# Side-chain substitutions in a nanobody designed against a phage XkdN-like protein

Target, a phage XkdN-like protein or one domain of it: MQEAFYKENAKAFRERECSIAPRFQRDGKEMLWKIRAISQAENAEIWKKSGEDPKRYESMVLAASVVFPDLKGADLQDSYGVMGAENLLEKMLTAGEFASLQEAVEAVNQ

Starting binder, a 114-residue nanobody (VHH): QVQLVESGGGLVQVGGSLRLSCVVSGSEFRSAVIGWYRQAPGKRREMVADIYAFGFTDYAGSVKGRFTISRDNAKKTSYLQMNNVKPEDTGVYYCRLLLDSEYWGQGTQVTVSS

Predicted complex (target, then binder):
């Protein structure tokens, strides 16, 4: 039935809670990250905004895919001395944690 | 030094299938945009398909639904699966890697015959 394809009848994009960086904890418990899929329209927009630079594009897709923690939060960015969600990720994560985020984002968009 | 080596080209009958491969060495692969382009005699090189980090793809209208681009980051390889080929698909197919610079392979010939 064609109505199944209407926006109001479709399920929302896939989200996943993932262990990305265990060293971020509250009360001794790891804070999981929430990662979402990106629409093709969002992907195309990010590619253009990146200046068609593959490394900048990759960072921007990573930042856009994170639902929690809120990478756009001013207090969070200020705590790392940066402006911008993609810059925040580079300062806040170890290389291994960053790689874990890349893998999670790749998986959610399969 | 960055190298791109295409393979899998050849003669294929109209309506048939062919799979092209591009093996990349000497460069980061995961972050790169990998593309397949083609050139028929007397025509300019045209985009066929691109695949981005995280697996997003884009296709030329003329191949949409018939061709599928994919990547295997572990093998540093991109594939172009060509199904239901048409005479206008004839040409030299080039692999393109875009990262800090643009890199091209030597090309592999695809010839569609009836």
């Amino acid at each position: 039935m064609q109505e199944a394809f209407y926006k109001e009848n479709a399920k929302a994009f896939r989200e996943r809670e993932c262990s990305i960086a265990p060293r971020f904890q509250r009360d001794g418990k790891e804070m999981l990250w929430k990662i979402r899929a990106i629409s093709q329209a969002e992907n195309a927009e990010i590619w253009k905004k990146s200046g068609e630079d593959p490394k900048r594009y990759e960072s921007m897709v990573l930042a856009a895919s994170v639902v929690f923690p809120d990478l756009k939060g001013a207090d969070l960015q200020d705590s790392y001395g940066v402006m911008g969600a993609e810059n925040l990720l580079e300062k806040m994560l170890t290389a291994g944690e960053f790689a874990s985020l890349q893998e999670a984002v790749e998986a959610v968009n399969q | 030094q960055v190298q791109l080596v295409e393979s899998g080209g050849g003669l294929v009958q109209v309506g048939g299938s062919l799979r092209l491969s591009c093996v990349v060495s000497g460069s980061e692969f995961r972050s790169a945009v990998i593309g397949w382009y083609r050139q028929a005699p007397g025509k300019r090189r045209e985009m066929v398909a691109d695949i981005y980090a995280f697996g997003f793809t884009d296709y030329a209208g003329s191949v949409k639904g018939r061709f599928t681009i994919s990547r295997d980051n572990a093998k540093k390889t991109s594939y172009l699966q060509m199904n239901n080929v048409k005479p206008e698909d004839t040409g030299v197919y080039y692999c393109r890697l875009l990262l800090d610079s643009e890199y091209w392979g030597q090309g592999t010939q695809v010839t569609v015959s009836s």

The site was mostly helical. It combined nonpolar and aromatic target residues (I38, W47, P54, Y57, V61, L62, V105) with polar and charged ones (Q40, N43, K55, E58, Q102, E106, N109), and all three of the binder's complementarity-determining loops (CDRs) reached it. Residues are numbered sequentially along each chain, not by an antibody scheme.

All structures and outcomes here came from computation, and no affinity was measured. Each mutant carried one substitution made on the running best, the most favorably predicted design up to that point, and was compared with it.

## The CDR2 and CDR3 contacts

For F54M, in CDR2, predicted binding deteriorated relative to the starting design. The binder's F54 had lain against target residues E58, V61, L62, Q102, V105 and E106, and methionine reached the same set. The contacts therefore did not explain the loss, although a flexible chain may fill this site less well than a rigid, flat ring. F54 was retained.

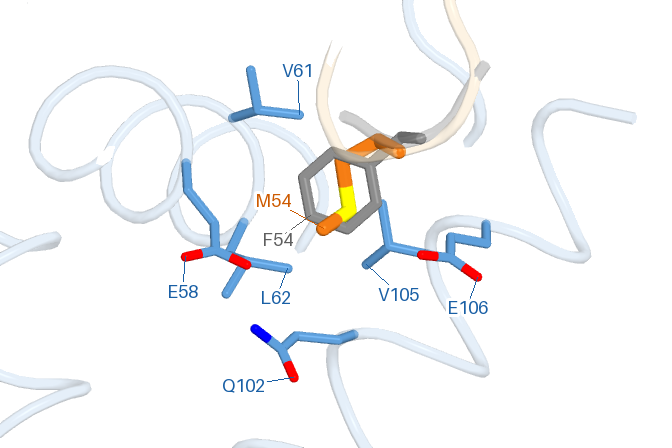
F54M beside target E58, V61, L62, Q102, V105 and E106, with the old side chain in gray, the new one in orange and target residues in blue. Throughout, dashed lines are the polar contacts of just the one model drawn; the description keeps to bonds found in a majority of the models.

Carrying Y52F, also in CDR2, the nanobody was predicted to be a stronger binder than the running best. Both rings rested against the target's W47 and Y57. The tyrosine hydroxyl had shown no hydrogen bond to the target, so removing it may have avoided the cost of taking a polar group out of water without a partner. Y52F was carried forward.

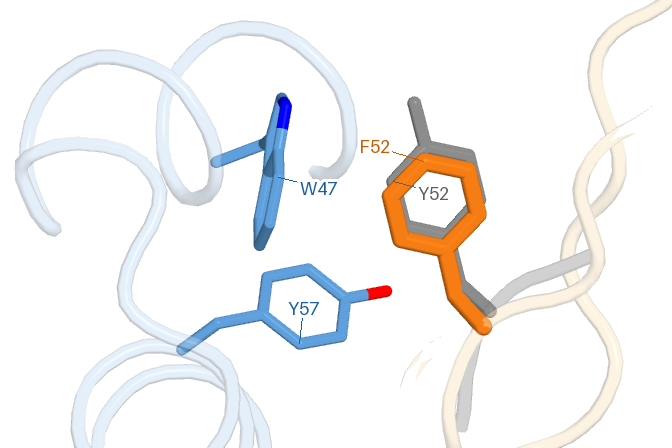
Y52F beside target W47 and Y57.

Predicted affinity for the L99Y mutant, in CDR3, stayed about the same. Tyrosine lay against the target's K55 as leucine had, while the salt bridge between that lysine and the binder's E28 disappeared. Either residue could plausibly cover the hydrocarbon portion of a lysine side chain, and the larger one brought no net advantage. L99 was kept.

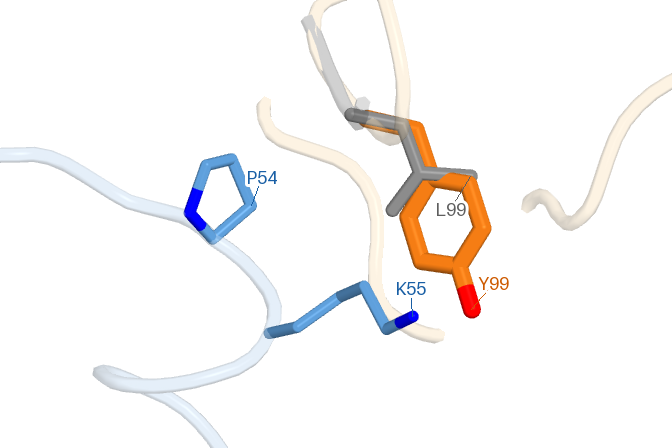
L99Y beside target P54 and K55.

The F52N mutant's modelled grip on the target was far looser than before. Phenylalanine had met the target's W47 and Y57, whereas with asparagine no reliable binding arrangement emerged. A short, polar amide was probably a poor replacement for a broad nonpolar face against these aromatic residues. The substitution was discarded.

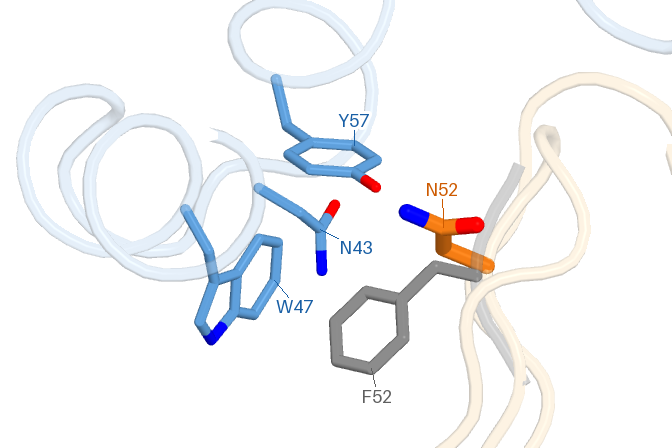
F52N, overlaid on the earlier design's pose, with target N43, W47 and Y57.

With F52I, predicted binding deteriorated sharply relative to the running best. The mutant could not be placed on the target with confidence, so no new contacts could be assigned. Isoleucine is nonpolar but branched and lacks a flat face, which suggested that the target's W47 and Y57 called for an aromatic ring and that hydrophobicity alone was insufficient. F52 remained.

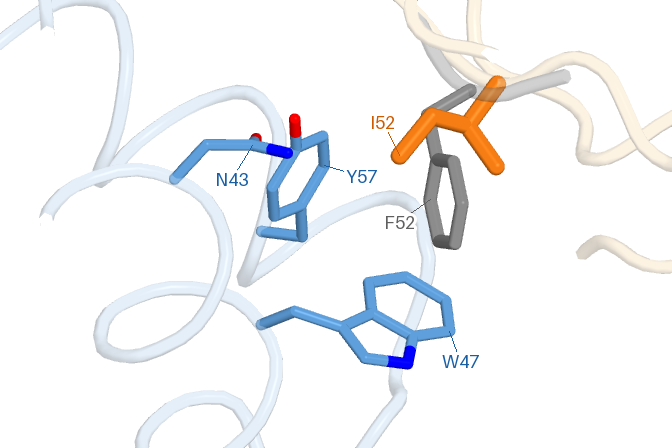
F52I beside target N43, W47 and Y57.

Carrying L99Q in CDR3, the nanobody was expected to be a much weaker binder than the running best. Leucine had rested on the target's K55, but the glutamine mutant yielded no dependable model of the complex. Since tyrosine had been tolerated, this position seemed to need substantial nonpolar surface, even next to a charged target residue. L99 was again kept.

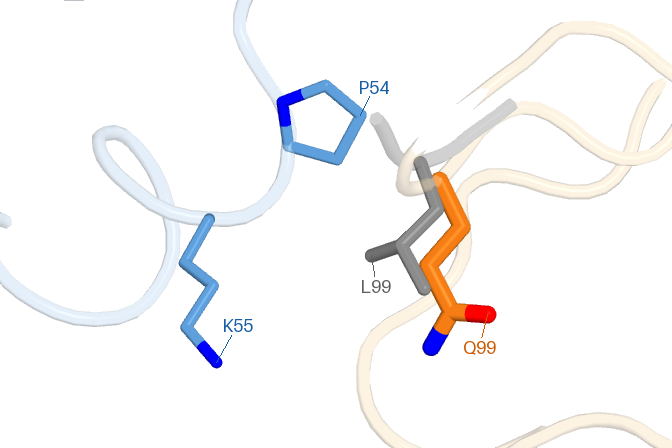
L99Q beside target P54 and K55.

## The CDR2 aromatics and CDR1

Predicted affinity for the F54Y mutant was essentially unchanged. Tyrosine preserved the phenylalanine's packing against the target's E58, V61, L62, Q102, V105 and E106, and added a hydrogen bond to the backbone of E58. That bond may only have repaid the hydroxyl's lost interactions with water. The running best kept F54.

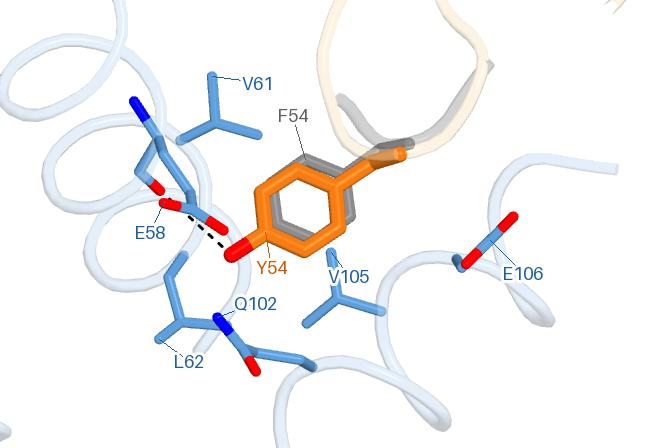
F54Y among target E58, V61, L62, Q102, V105 and E106.

The computed grip of the F56H mutant, in CDR2, was neither tighter nor looser than before. Like phenylalanine, histidine touched the target's I38, N43 and N109. It also formed a hydrogen bond to the I38 backbone, and the backbone of the binder's T57 gained one to the target's Q40. These gains may have been offset by the smaller, more polar ring. The substitution was not adopted.

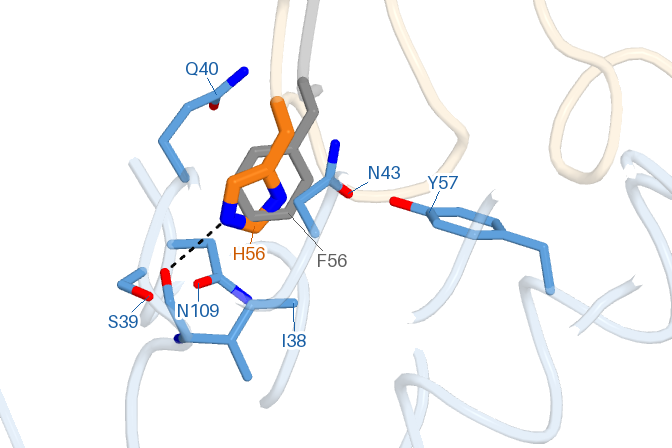
F56H with target I38, Q40, N43 and N109.

For E28D, in CDR1, predicted binding persisted at about the level of the running best. The binder's glutamate had formed a salt bridge with the target's K55 but had also sat near the like-charged E58. Aspartate, one carbon shorter, made no consistent contact with the target. Attraction and repulsion may have been lost together, or the bridge may have contributed little, as L99Y had also suggested. E28 stayed.

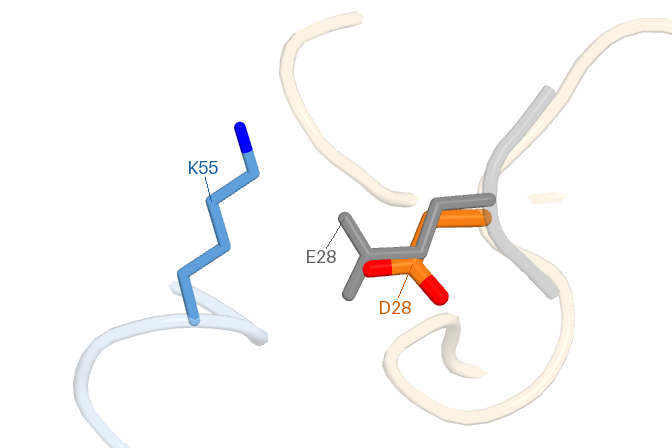
E28D near target K55.

Carrying F54S, the nanobody was predicted to bind far more weakly than the running best. Phenylalanine had spanned the target surface from E58, V61 and L62 to Q102, V105 and E106, and with serine no convincing complex was obtained. So small and polar a side chain presumably left the nonpolar part of that surface uncovered. The mutant was set aside.

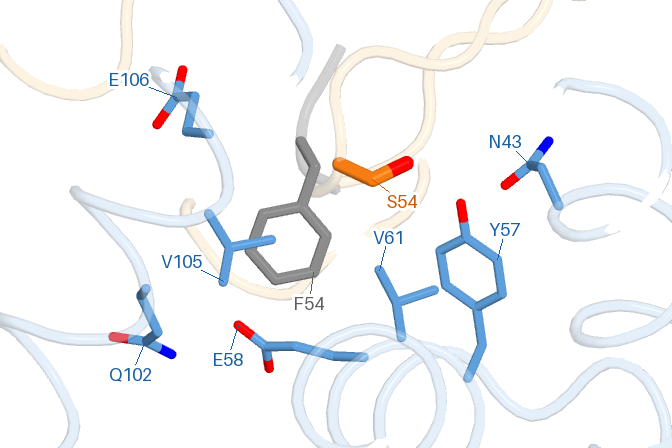
F54S, overlaid on the earlier design's pose, with target E58, V61, Q102, V105 and E106.

Predicted affinity for the V33I mutant, in CDR1, went down. Valine and isoleucine both sat against the target's W47 and P54, so the contacts gave no direct reason. The binder's F52 and L98 also met W47, and an extra carbon may have crowded this shared surface. V33 was retained.

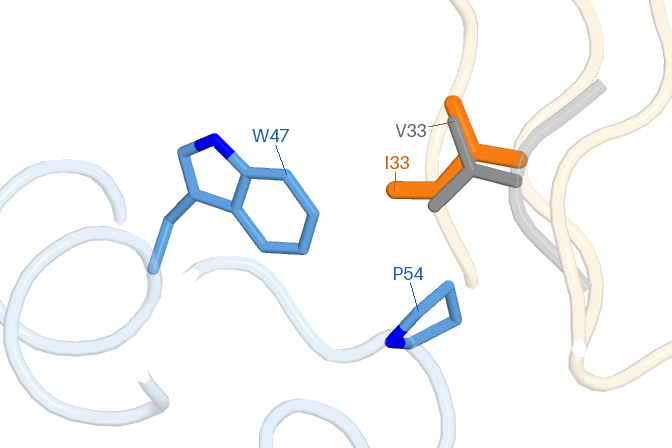
V33I beside target W47 and P54.

## The CDR2 segment from 54 to 56

When F54M was made again, now alongside F52, the modelled grip was far looser than that of the running best. Methionine kept the phenylalanine's contacts with the target's E58, V61, L62, Q102 and V105, but no longer reached E106. That difference alone may not account for so large a drop, but both methionine mutants were consistent with a preference for a ring here. F54 remained.

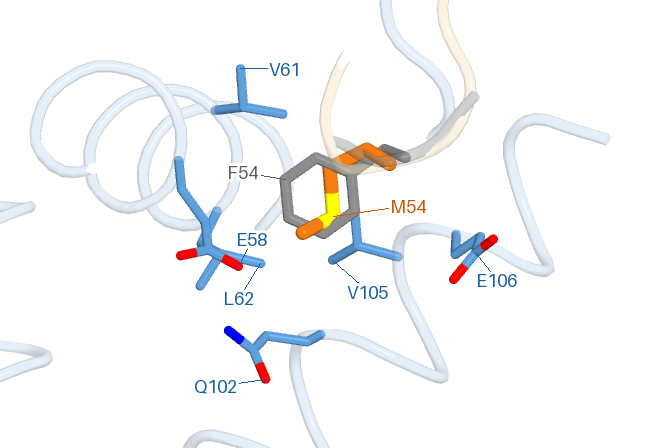
F54M among target E58, V61, L62, Q102, V105 and E106.

With G55R, predicted binding improved relative to the running best. The binder's glycine had made no sustained contact with the target. Arginine lay along the target's E106 and formed a salt bridge with it. Its length and positive charge probably allowed a previously unused position to engage this acidic residue, which also bordered the binder's F54. G55R was carried forward together with Y52F.

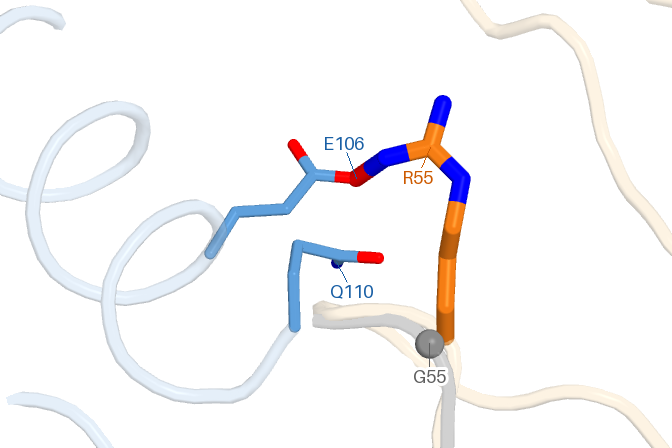
G55R near target E106 and Q110.

Carrying F54G, the nanobody was expected to be a far weaker binder than the running best. The substitution removed the entire side chain that had packed against the target's V61, L62, V105 and their neighbors, and no trustworthy pose was found. As with serine, the lost packing was the likely cause, and the adjacent R55 did not compensate for it. F54 was kept.

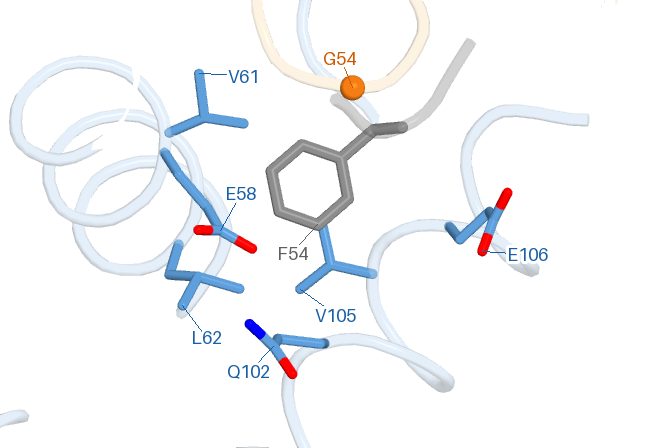
F54G, overlaid on the earlier design's pose, with target E58, V61, L62, Q102, V105 and E106.

Predicted affinity for the F56W mutant fell. Tryptophan retained the phenylalanine's contacts with the target's I38 and N43 and reached Q40, but lost N109. Unlike histidine, it showed no hydrogen bond to the I38 backbone. The double ring may have been too bulky to sit where a single ring had fitted. The substitution was not taken up.

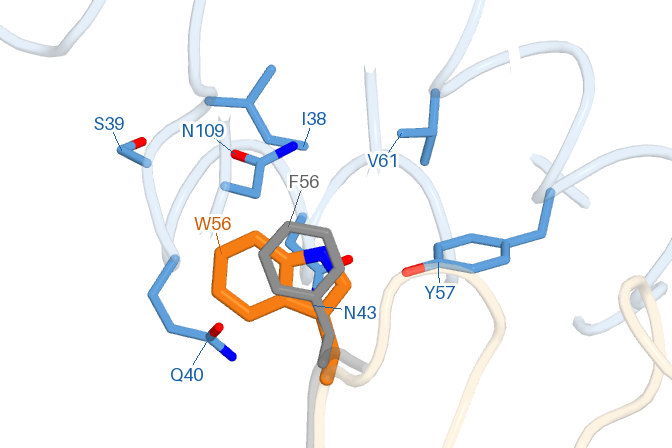
F56W with target I38, Q40, N43 and N109.

The F56Y mutant's computed grip on the target was tighter than before. Tyrosine kept the contacts with the target's I38, N43 and N109, extended the packing to V61, and formed a hydrogen bond to the I38 backbone. The binder's backbone also gained hydrogen bonds, from F54 to the target's N109 and from T57 to Q40.

Histidine had made the I38 and Q40 bonds without a predicted benefit, although before R55 was present. Tyrosine's advantage thus probably lay in adding such bonds while keeping a full six-membered ring. F56Y was carried forward.

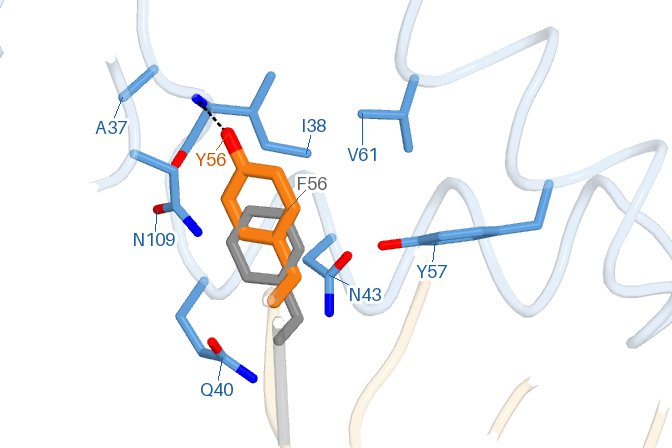
F56Y with target I38, Q40, N43, V61 and N109.

## The complete interface

The best design overall combined Y52F, G55R and F56Y, all in CDR2. Its predicted binding was far better than that of the starting design, and its interface was modelled with confidence.

Final binder: QVQLVESGGGLVQVGGSLRLSCVVSGSEFRSAVIGWYRQAPGKRREMVADIFAFRYTDYAGSVKGRFTISRDNAKKTSYLQMNNVKPEDTGVYYCRLLLDSEYWGQGTQVTVSS

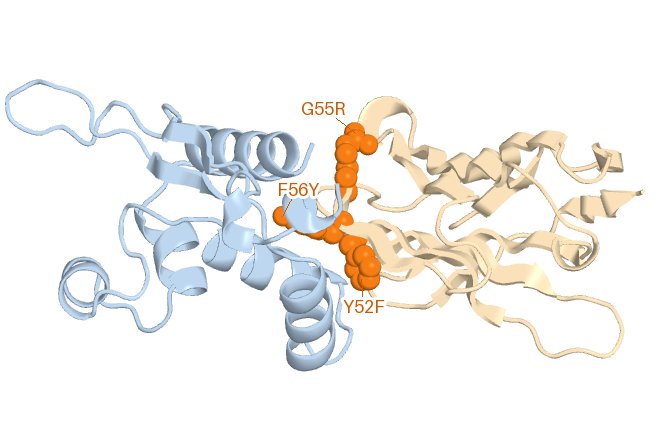
The whole final complex, with the target in pale blue, the binder in pale orange and the side chains that differ from the start as orange spheres.

## What the target wants from a binder

The predictions favored an interface carried by aromatic residues in CDR2. Binder position 52 did best with phenylalanine against the target's W47 and Y57. Position 54 needed a ring, either phenylalanine or tyrosine, over the target's V61, L62 and V105. Position 56 favored tyrosine, which combined packing with a hydrogen bond to the target's I38 backbone. Between them, arginine at 55 supplied a positive charge for the target's E106.

Outside CDR2, the models preferred valine to the larger isoleucine at binder position 33, against the target's W47 and P54, and accepted leucine or tyrosine at 99, against K55. The binder's S31 and L98 also contacted the target but were not varied, and the salt bridge from E28 appeared dispensable.

The predictions argued against the non-aromatic residues tried at 52 and 54, glutamine at 99, and extra bulk at 33 or 56. An added hydrogen bond was not enough by itself to improve predicted binding. Polar groups were favored where they found a partner and the surrounding nonpolar packing was preserved or extended.